Side-chain edits in a minibinder against LsrF

The binder covers a surface of the bacterial enzyme 3-hydroxy-5-phosphonooxypentane-2,4-dione thiolase (LsrF) where a loop runs beside helices bearing a tryptophan, aliphatic side chains and an arginine.

Target sequence: MVKTYYCEGFEKVVGGCPVPVVIAGGPKADTELEVFEFVYDGIQKGAIGVNLGRNVWQNDYPVAMIRALREIIHRNATPKQAQELYDCIRSEELKSVKAR

Starting binder, 75 residues: SIEAIRAELIEAIADFLREIGMGPEEAQYFTGFPREEGLTREDAEAMLRNLSRLDSPAAREIADVARRYLEELSQ

Structure prediction before any mutation:
């Protein structure tokens, strides 16, 4: 298993690699949707998963990030669908933490 | 040592991912970044802040290890 950054020509990187490829995350993105977009594109190009650090753990809602990303990886969720799930889980966590 | 705490963090992250239903092969993807690249102070601060508020014992373990990492960095 090899991790590599998402890049221009990523399809060629994956196609030329004899072992499974996971997407390395790099710097923290400005938005969750930006993360979902590059992960979606990388999975469509043949990556089998992600190896994301700061884009998951520095998010205020790591569980929402993980669950949304898994929908992209395993269920072909689009970035918009992943964003909707993220928002839903975040809303549920906010209700749990502060049940007025 | 820093290396020992990093190994503990990787294991704590794997335990948390199992708790939320992730299989062991997939979980190794999410635990890869502490193994090869250094955990930054900012990463540990975020883990401590964002996971301390969860009721999950596994999430609290990550937060506890992150706090120990931050203490080690301060010395």
């Amino acid at each position: 298993m090899v991790k590599t950054y998402y890049c221009e020509g990523f399809e060629k990187v994956v196609g030329g690699c004899p072992v499974p490829v996971v997407i390395a995350g790099g710097p923290k993105a400005d938005t969750e949707l930006e993360v979902f977009e590059f992960v979606y594109d990388g999975i469509q190009k043949g990556a089998i998963g992600v190896n994301l650090g700061r884009n998951v753990w520095q998010n205020d809602y790591p569980v929402a990030m993980i669950r949304a990303l898994r929908e992209i990886i395993h269920r072909n969720a689009t970035p918009k669908q992943a964003q909707e799930l993220y928002d839903c889980i975040r809303s549920e966590e906010l209700k749990s933490v502060k049940a007025r | 040592s820093i290396e020992a705490i990093r190994a503990e963090l990787i294991e704590a992250i794997a335990d948390f991912l199992r708790e939320i239903g992730m299989g062991p092969e997939e979980a190794q993807y999410f635990t890869g970044f502490p193994r090869e690249e250094g955990l930054t102070r900012e990463d540990a601060e975020a883990m401590l802040r964002n996971l301390s508020r969860l009721d999950s014992p596994a999430a609290r373990e990550i937060a506890d290890v992150a706090r120990r990492y931050l203490e080690e960095l301060s010395q």

All structures here are modeled, and every verdict on binding is a prediction drawn from the modeled interface, not a measurement.

At the start, binder Ile13, Phe16, Phe33, Met47 and Leu51 surround target Trp57, while binder Glu26 forms a salt bridge with target Arg70. Each design is made from, and compared with, the best one so far, called the reference.

1. Y29Q replaces a tyrosine in binder helix 2 that lies against target Met1, Val22 and Ile48 and hydrogen-bonds through its backbone to Asn51. The edit is computed to be neutral and is not kept. Glutamine retains all these contacts except Ile48, which may be why little changes.

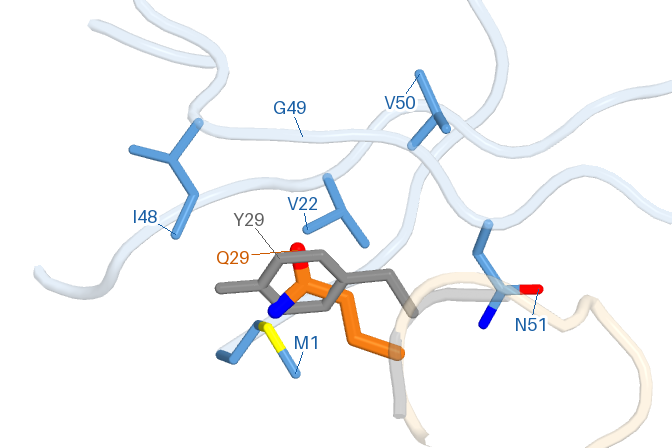
Y29Q, with the old side chain gray, the new one orange, and target residues including Met1, Val22, Ile48 and Asn51 blue. Throughout, dashed lines are the polar contacts of just the one model drawn; a bond that most other predictions lack is treated as absent in the text.

2. M22V shortens a binder loop residue that rests on target Arg70. This is computed to be favorable, and the design becomes the reference. Valine still meets Arg70, and the backbone of binder Ile20 gains a hydrogen bond to target Arg67, although binder Glu36 loses its salt bridge to target Lys3. A compact, branched side chain may settle the loop better than flexible methionine.

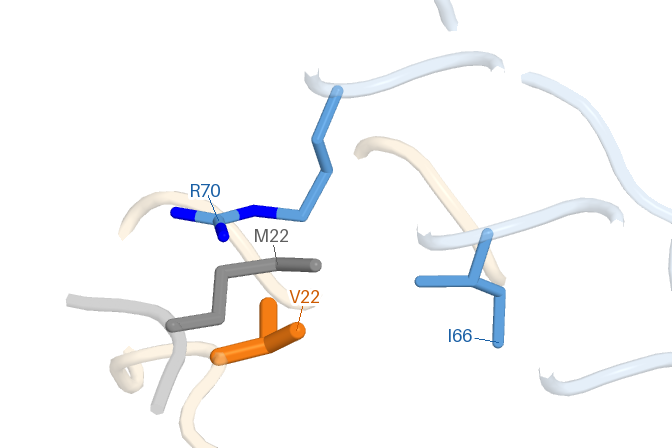
M22V beside target Ile66 and Arg70.

3. I10L alters a residue in binder helix 1 with no lasting target contact. It is computed to be favorable, so the reference now carries I10L/M22V. Leucine makes no steady contact either, leaving the gain unexplained at the interface; packing within the binder is one possible cause.

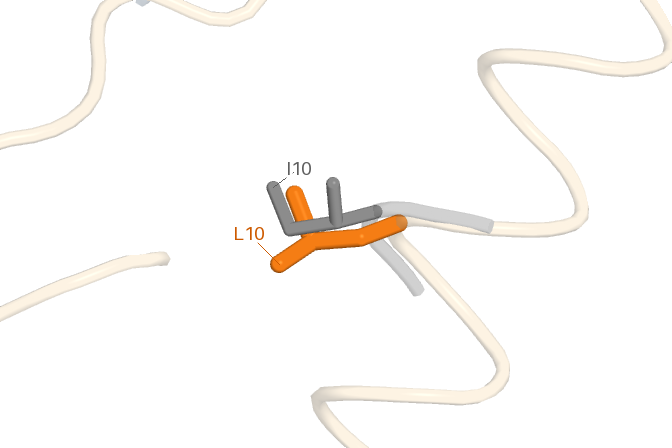
I10L, with no target residue near enough to be drawn.

4. P34L replaces a binder loop proline that only grazes target Arg54. The computed effect is strongly unfavorable, and proline stays. Leucine finds no steady partner, and binder Phe30 shifts from target Leu69 and Arg70 toward Val56 and Trp57. Proline's ring restricts the backbone and probably holds the loop in a shape that positions its neighbors.

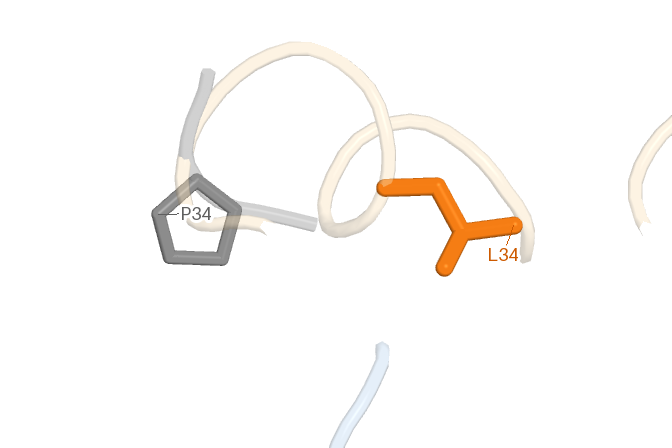
P34L, with the old binder laid onto the new pose and no target residue close enough to show.

5. F30L removes a ring in binder helix 2 that sits against target Ile66, Leu69 and Arg70, at a residue whose backbone hydrogen-bonds to Trp57. The edit is computed to be strongly unfavorable and is dropped. Leucine keeps Leu69 and Arg70 but loses Ile66, and its backbone bonds to target Val50 instead. The smaller side chain seems unable to span this nonpolar patch.

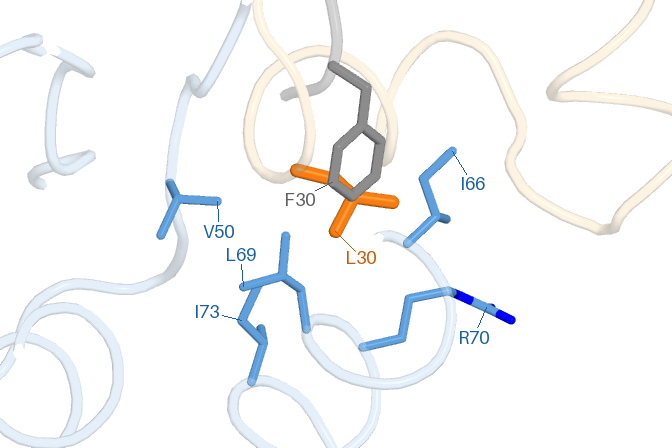
F30L near target Val50, Ile66, Leu69 and Arg70, with the old binder laid onto the new pose.

6. Y29R changes the binder tyrosine, which in the current reference contacts target Gly49, Val50 and Ile73, hydrogen-bonds to the Ile48 backbone, and pairs its own backbone with Leu52. The result is computed to be unfavorable, leaving the reference in place. Arginine keeps Val50 and Leu52 and reaches target Met1 and Val22, but gives up Ile48, Gly49 and Ile73. A flexible, charged chain is probably a poor substitute for the ring and hydroxyl in this arrangement.

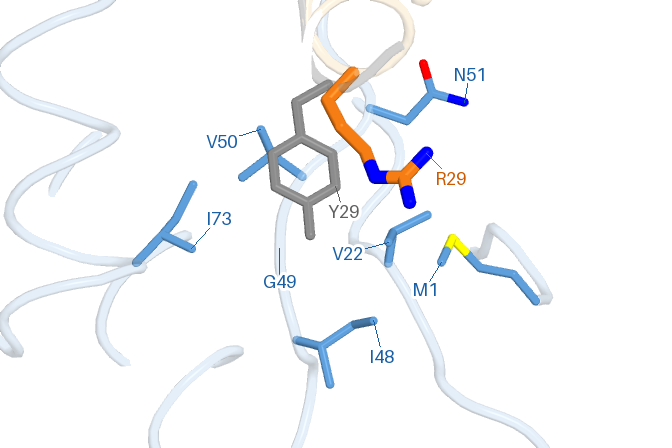
Y29R among target Met1, Val22, Ile48, Val50 and Ile73.

7. F33H exchanges a ring in the binder loop that covers target Gly53 and Trp57. It is computed to be unfavorable and is set aside. Histidine keeps Gly53 and gains a backbone hydrogen bond to target Asn51, but leaves Trp57, while binder Thr31 and Gly32 lose their backbone bonds to target Leu52. The smaller, more polar ring appears less able to anchor the loop on the tryptophan.

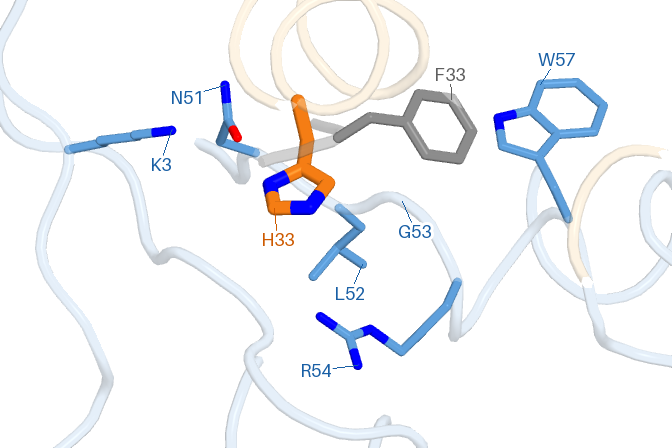
F33H with target Asn51, Leu52, Gly53 and Trp57.

8. I13Y enlarges a side chain in binder helix 1 that touches target Trp57. The change is computed to be strongly unfavorable, so isoleucine remains. Tyrosine still touches Trp57, but binder Leu17 loses its contact with that residue, and binder Phe30 its hydrogen bond to it. A bulky ring with a polar tip likely disturbs the close, nonpolar fit around the tryptophan.

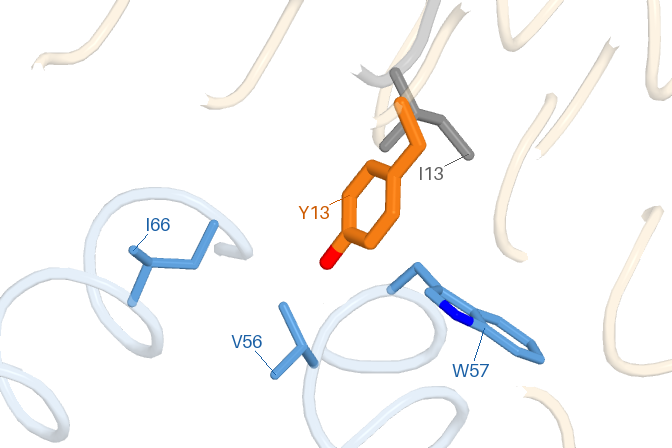
I13Y beside target Val56, Trp57 and Ile66.

9. Q28I replaces a glutamine in binder helix 2 whose backbone hydrogen-bonds to target Asn51. The computed effect is neutral, and the reference stands. Isoleucine makes the same bond, which suggests that the main chain matters more here than the side chain.

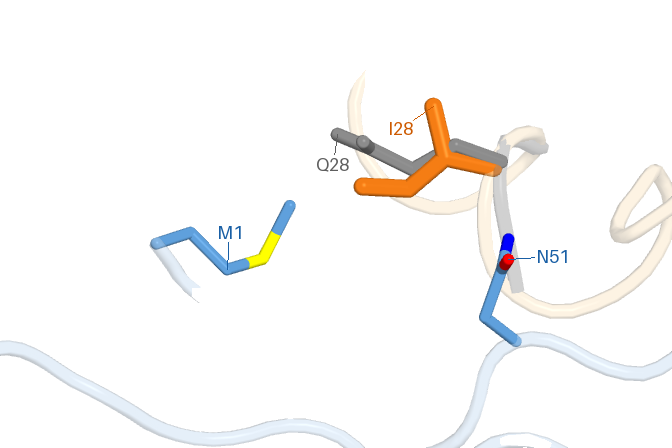
Q28I near target Met1 and Asn51.

10. E42D shortens an acidic residue in binder helix 3 that brushes target Gln58. This edit is computed to make no appreciable difference and is not carried forward. Aspartate keeps both the charge and the marginal contact, so the interface presumably has little to respond to.

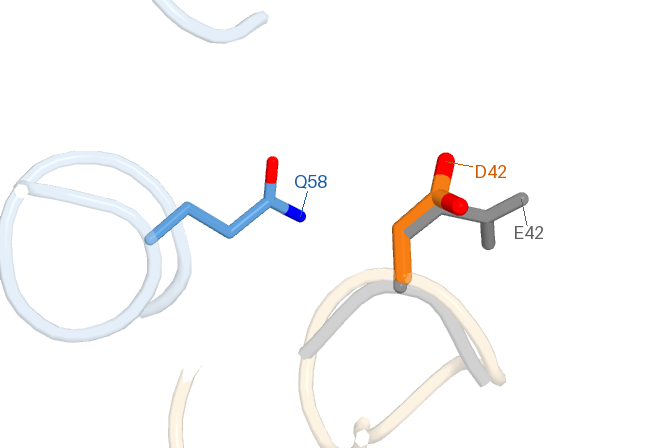
E42D beside target Gln58.

11. V22D puts a negative charge in place of the binder valine, which in this reference lightly touches target Ile66 and Arg70. The edit is computed to be strongly unfavorable, and valine is retained. Aspartate does form a salt bridge with Arg70, so the contacts alone do not explain the loss. The ion pair may fail to repay the cost of stripping water from a carboxylate, particularly as binder Glu26 already pairs with that arginine.

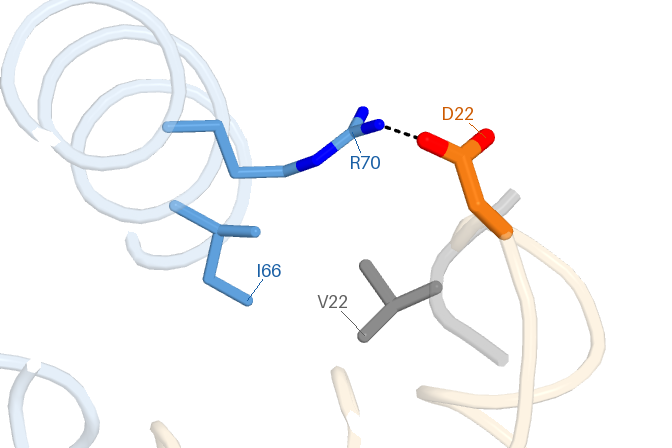
V22D with target Ile66 and Arg70.

12. Y29I removes the binder ring that lies on target Gly49, Val50 and Ile73, along with the hydroxyl bonded to the Ile48 backbone. Computed to be unfavorable, it is not adopted. Isoleucine holds Val50, Ile73 and the backbone bond to target Leu52, but loses Ile48 and Gly49, as arginine does. Those contacts seem valuable in this reference; the neutral glutamine edit belongs to the starting design, where tyrosine sits differently.

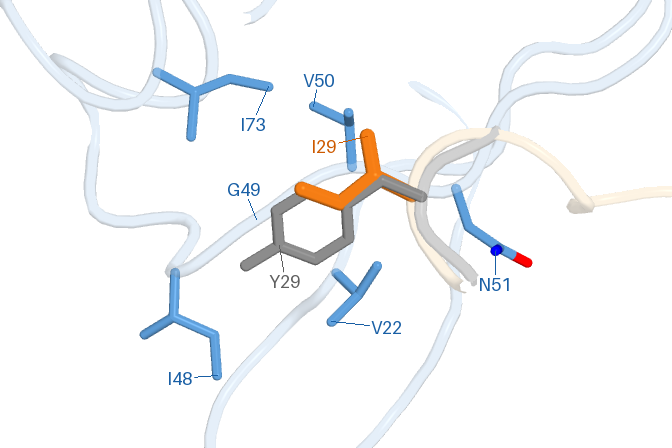
Y29I among target Ile48, Gly49, Val50 and Ile73.

13. I13Q places an amide where the binder isoleucine leans on target Trp57. The outcome is computed to be strongly unfavorable, and the reference is unchanged. Glutamine still reaches Trp57, and binder Ile62 now touches it too, so lost contact is not an evident cause. Together with the tyrosine result, this suggests that the site prefers a compact, wholly nonpolar side chain.

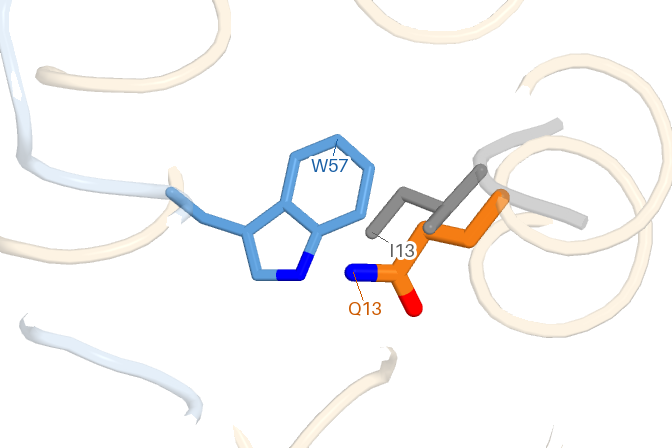
I13Q against target Trp57.

14. E42Y substitutes an aromatic ring for the binder glutamate that skims target Gln58. It is computed to be neutral, and glutamate stays. Tyrosine also hardly reaches Gln58, and gains elsewhere, such as binder Asp43 settling against that residue, bring no clear benefit. The position is probably too peripheral for either substitution to matter.

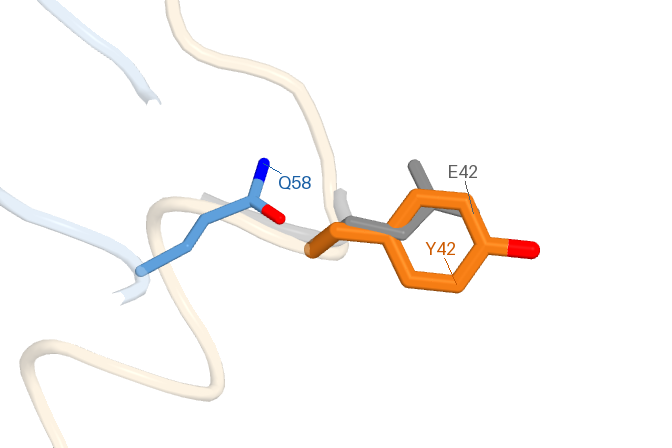
E42Y near target Gln58.

15. G32R adds a long, charged side chain to a binder loop glycine whose backbone hydrogen-bonds to those of target Leu52 and Gly53. The design is computed to be strongly unfavorable and is discarded. Arginine touches target Asn51 and keeps the Gly53 bond, but lies near the positive charge of target Lys3, and both it and binder Thr31 lose their bonds to Leu52. Crowding probably disrupts the backbone pairing, with repulsion perhaps adding to the cost.

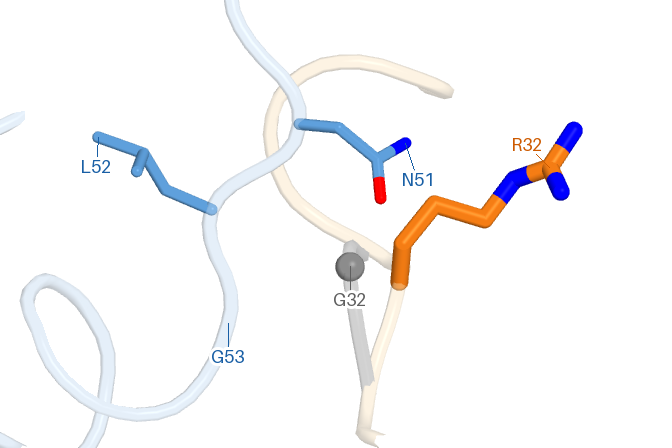
G32R beside target Asn51, Leu52 and Gly53.

16. G32I gives an uncharged, branched side chain to the same glycine, the partner of target Leu52 and Gly53. It is computed to be strongly unfavorable, and glycine is kept. Isoleucine contacts target Val56, Trp57 and Ile66 and bonds through its backbone to Trp57, but both original bonds disappear, as does that between binder Tyr29 and target Ile48. Since charged and nonpolar replacements both fare poorly, the loop likely depends on glycine's small size or backbone freedom.

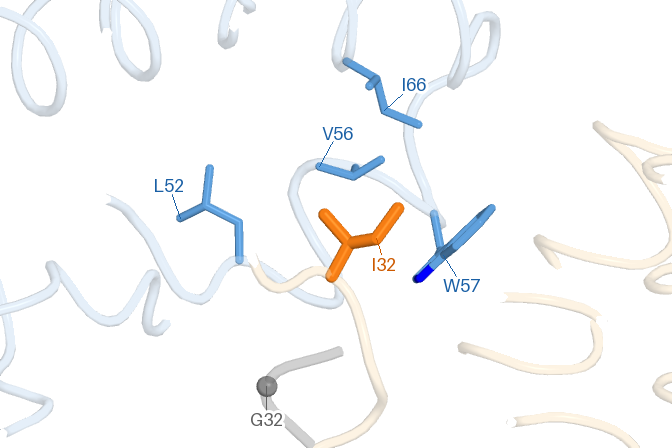
G32I with target Leu52, Val56, Trp57 and Ile66, the old binder laid onto the new pose.

The best design overall is design 3, carrying I10L/M22V. Its binding is computed to be far more favorable than that of the starting binder, and its interface is predicted with confidence.

Final binder: SIEAIRAELLEAIADFLREIGVGPEEAQYFTGFPREEGLTREDAEAMLRNLSRLDSPAAREIADVARRYLEELSQ

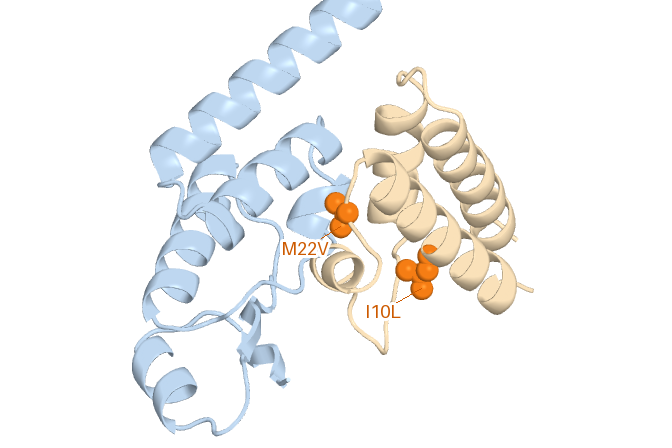
The final complex, with the target pale blue, the binder pale orange, and the I10L/M22V side chains as orange spheres.

The predictions favor a binder that encloses target Trp57 in nonpolar side chains, here Ile13, Phe16, Leu17, Phe33, Met47 and Leu51. Among the residues tried, isoleucine suits binder position 13 and phenylalanine position 33. They also favor phenylalanine at binder position 30, spanning target Ile66, Leu69 and Arg70, and tyrosine at 29, combining packing with a hydrogen bond to target Ile48.

The modeled interface further rests on backbone pairing of binder Tyr29, Thr31 and Gly32 with the target loop at Leu52 and Gly53, and the predictions favor keeping both Gly32 and the nearby binder Pro34. Binder Glu26, Asp43, Asn50 and Arg53 add polar contacts, though no edit tests them. Valine is preferred at binder position 22 and leucine at 10, while 28 and 42 tolerate the changes tried. The predictions weigh against more polar side chains beside target Trp57, bulk at binder position 32, and an acid at 22, even one that forms a salt bridge.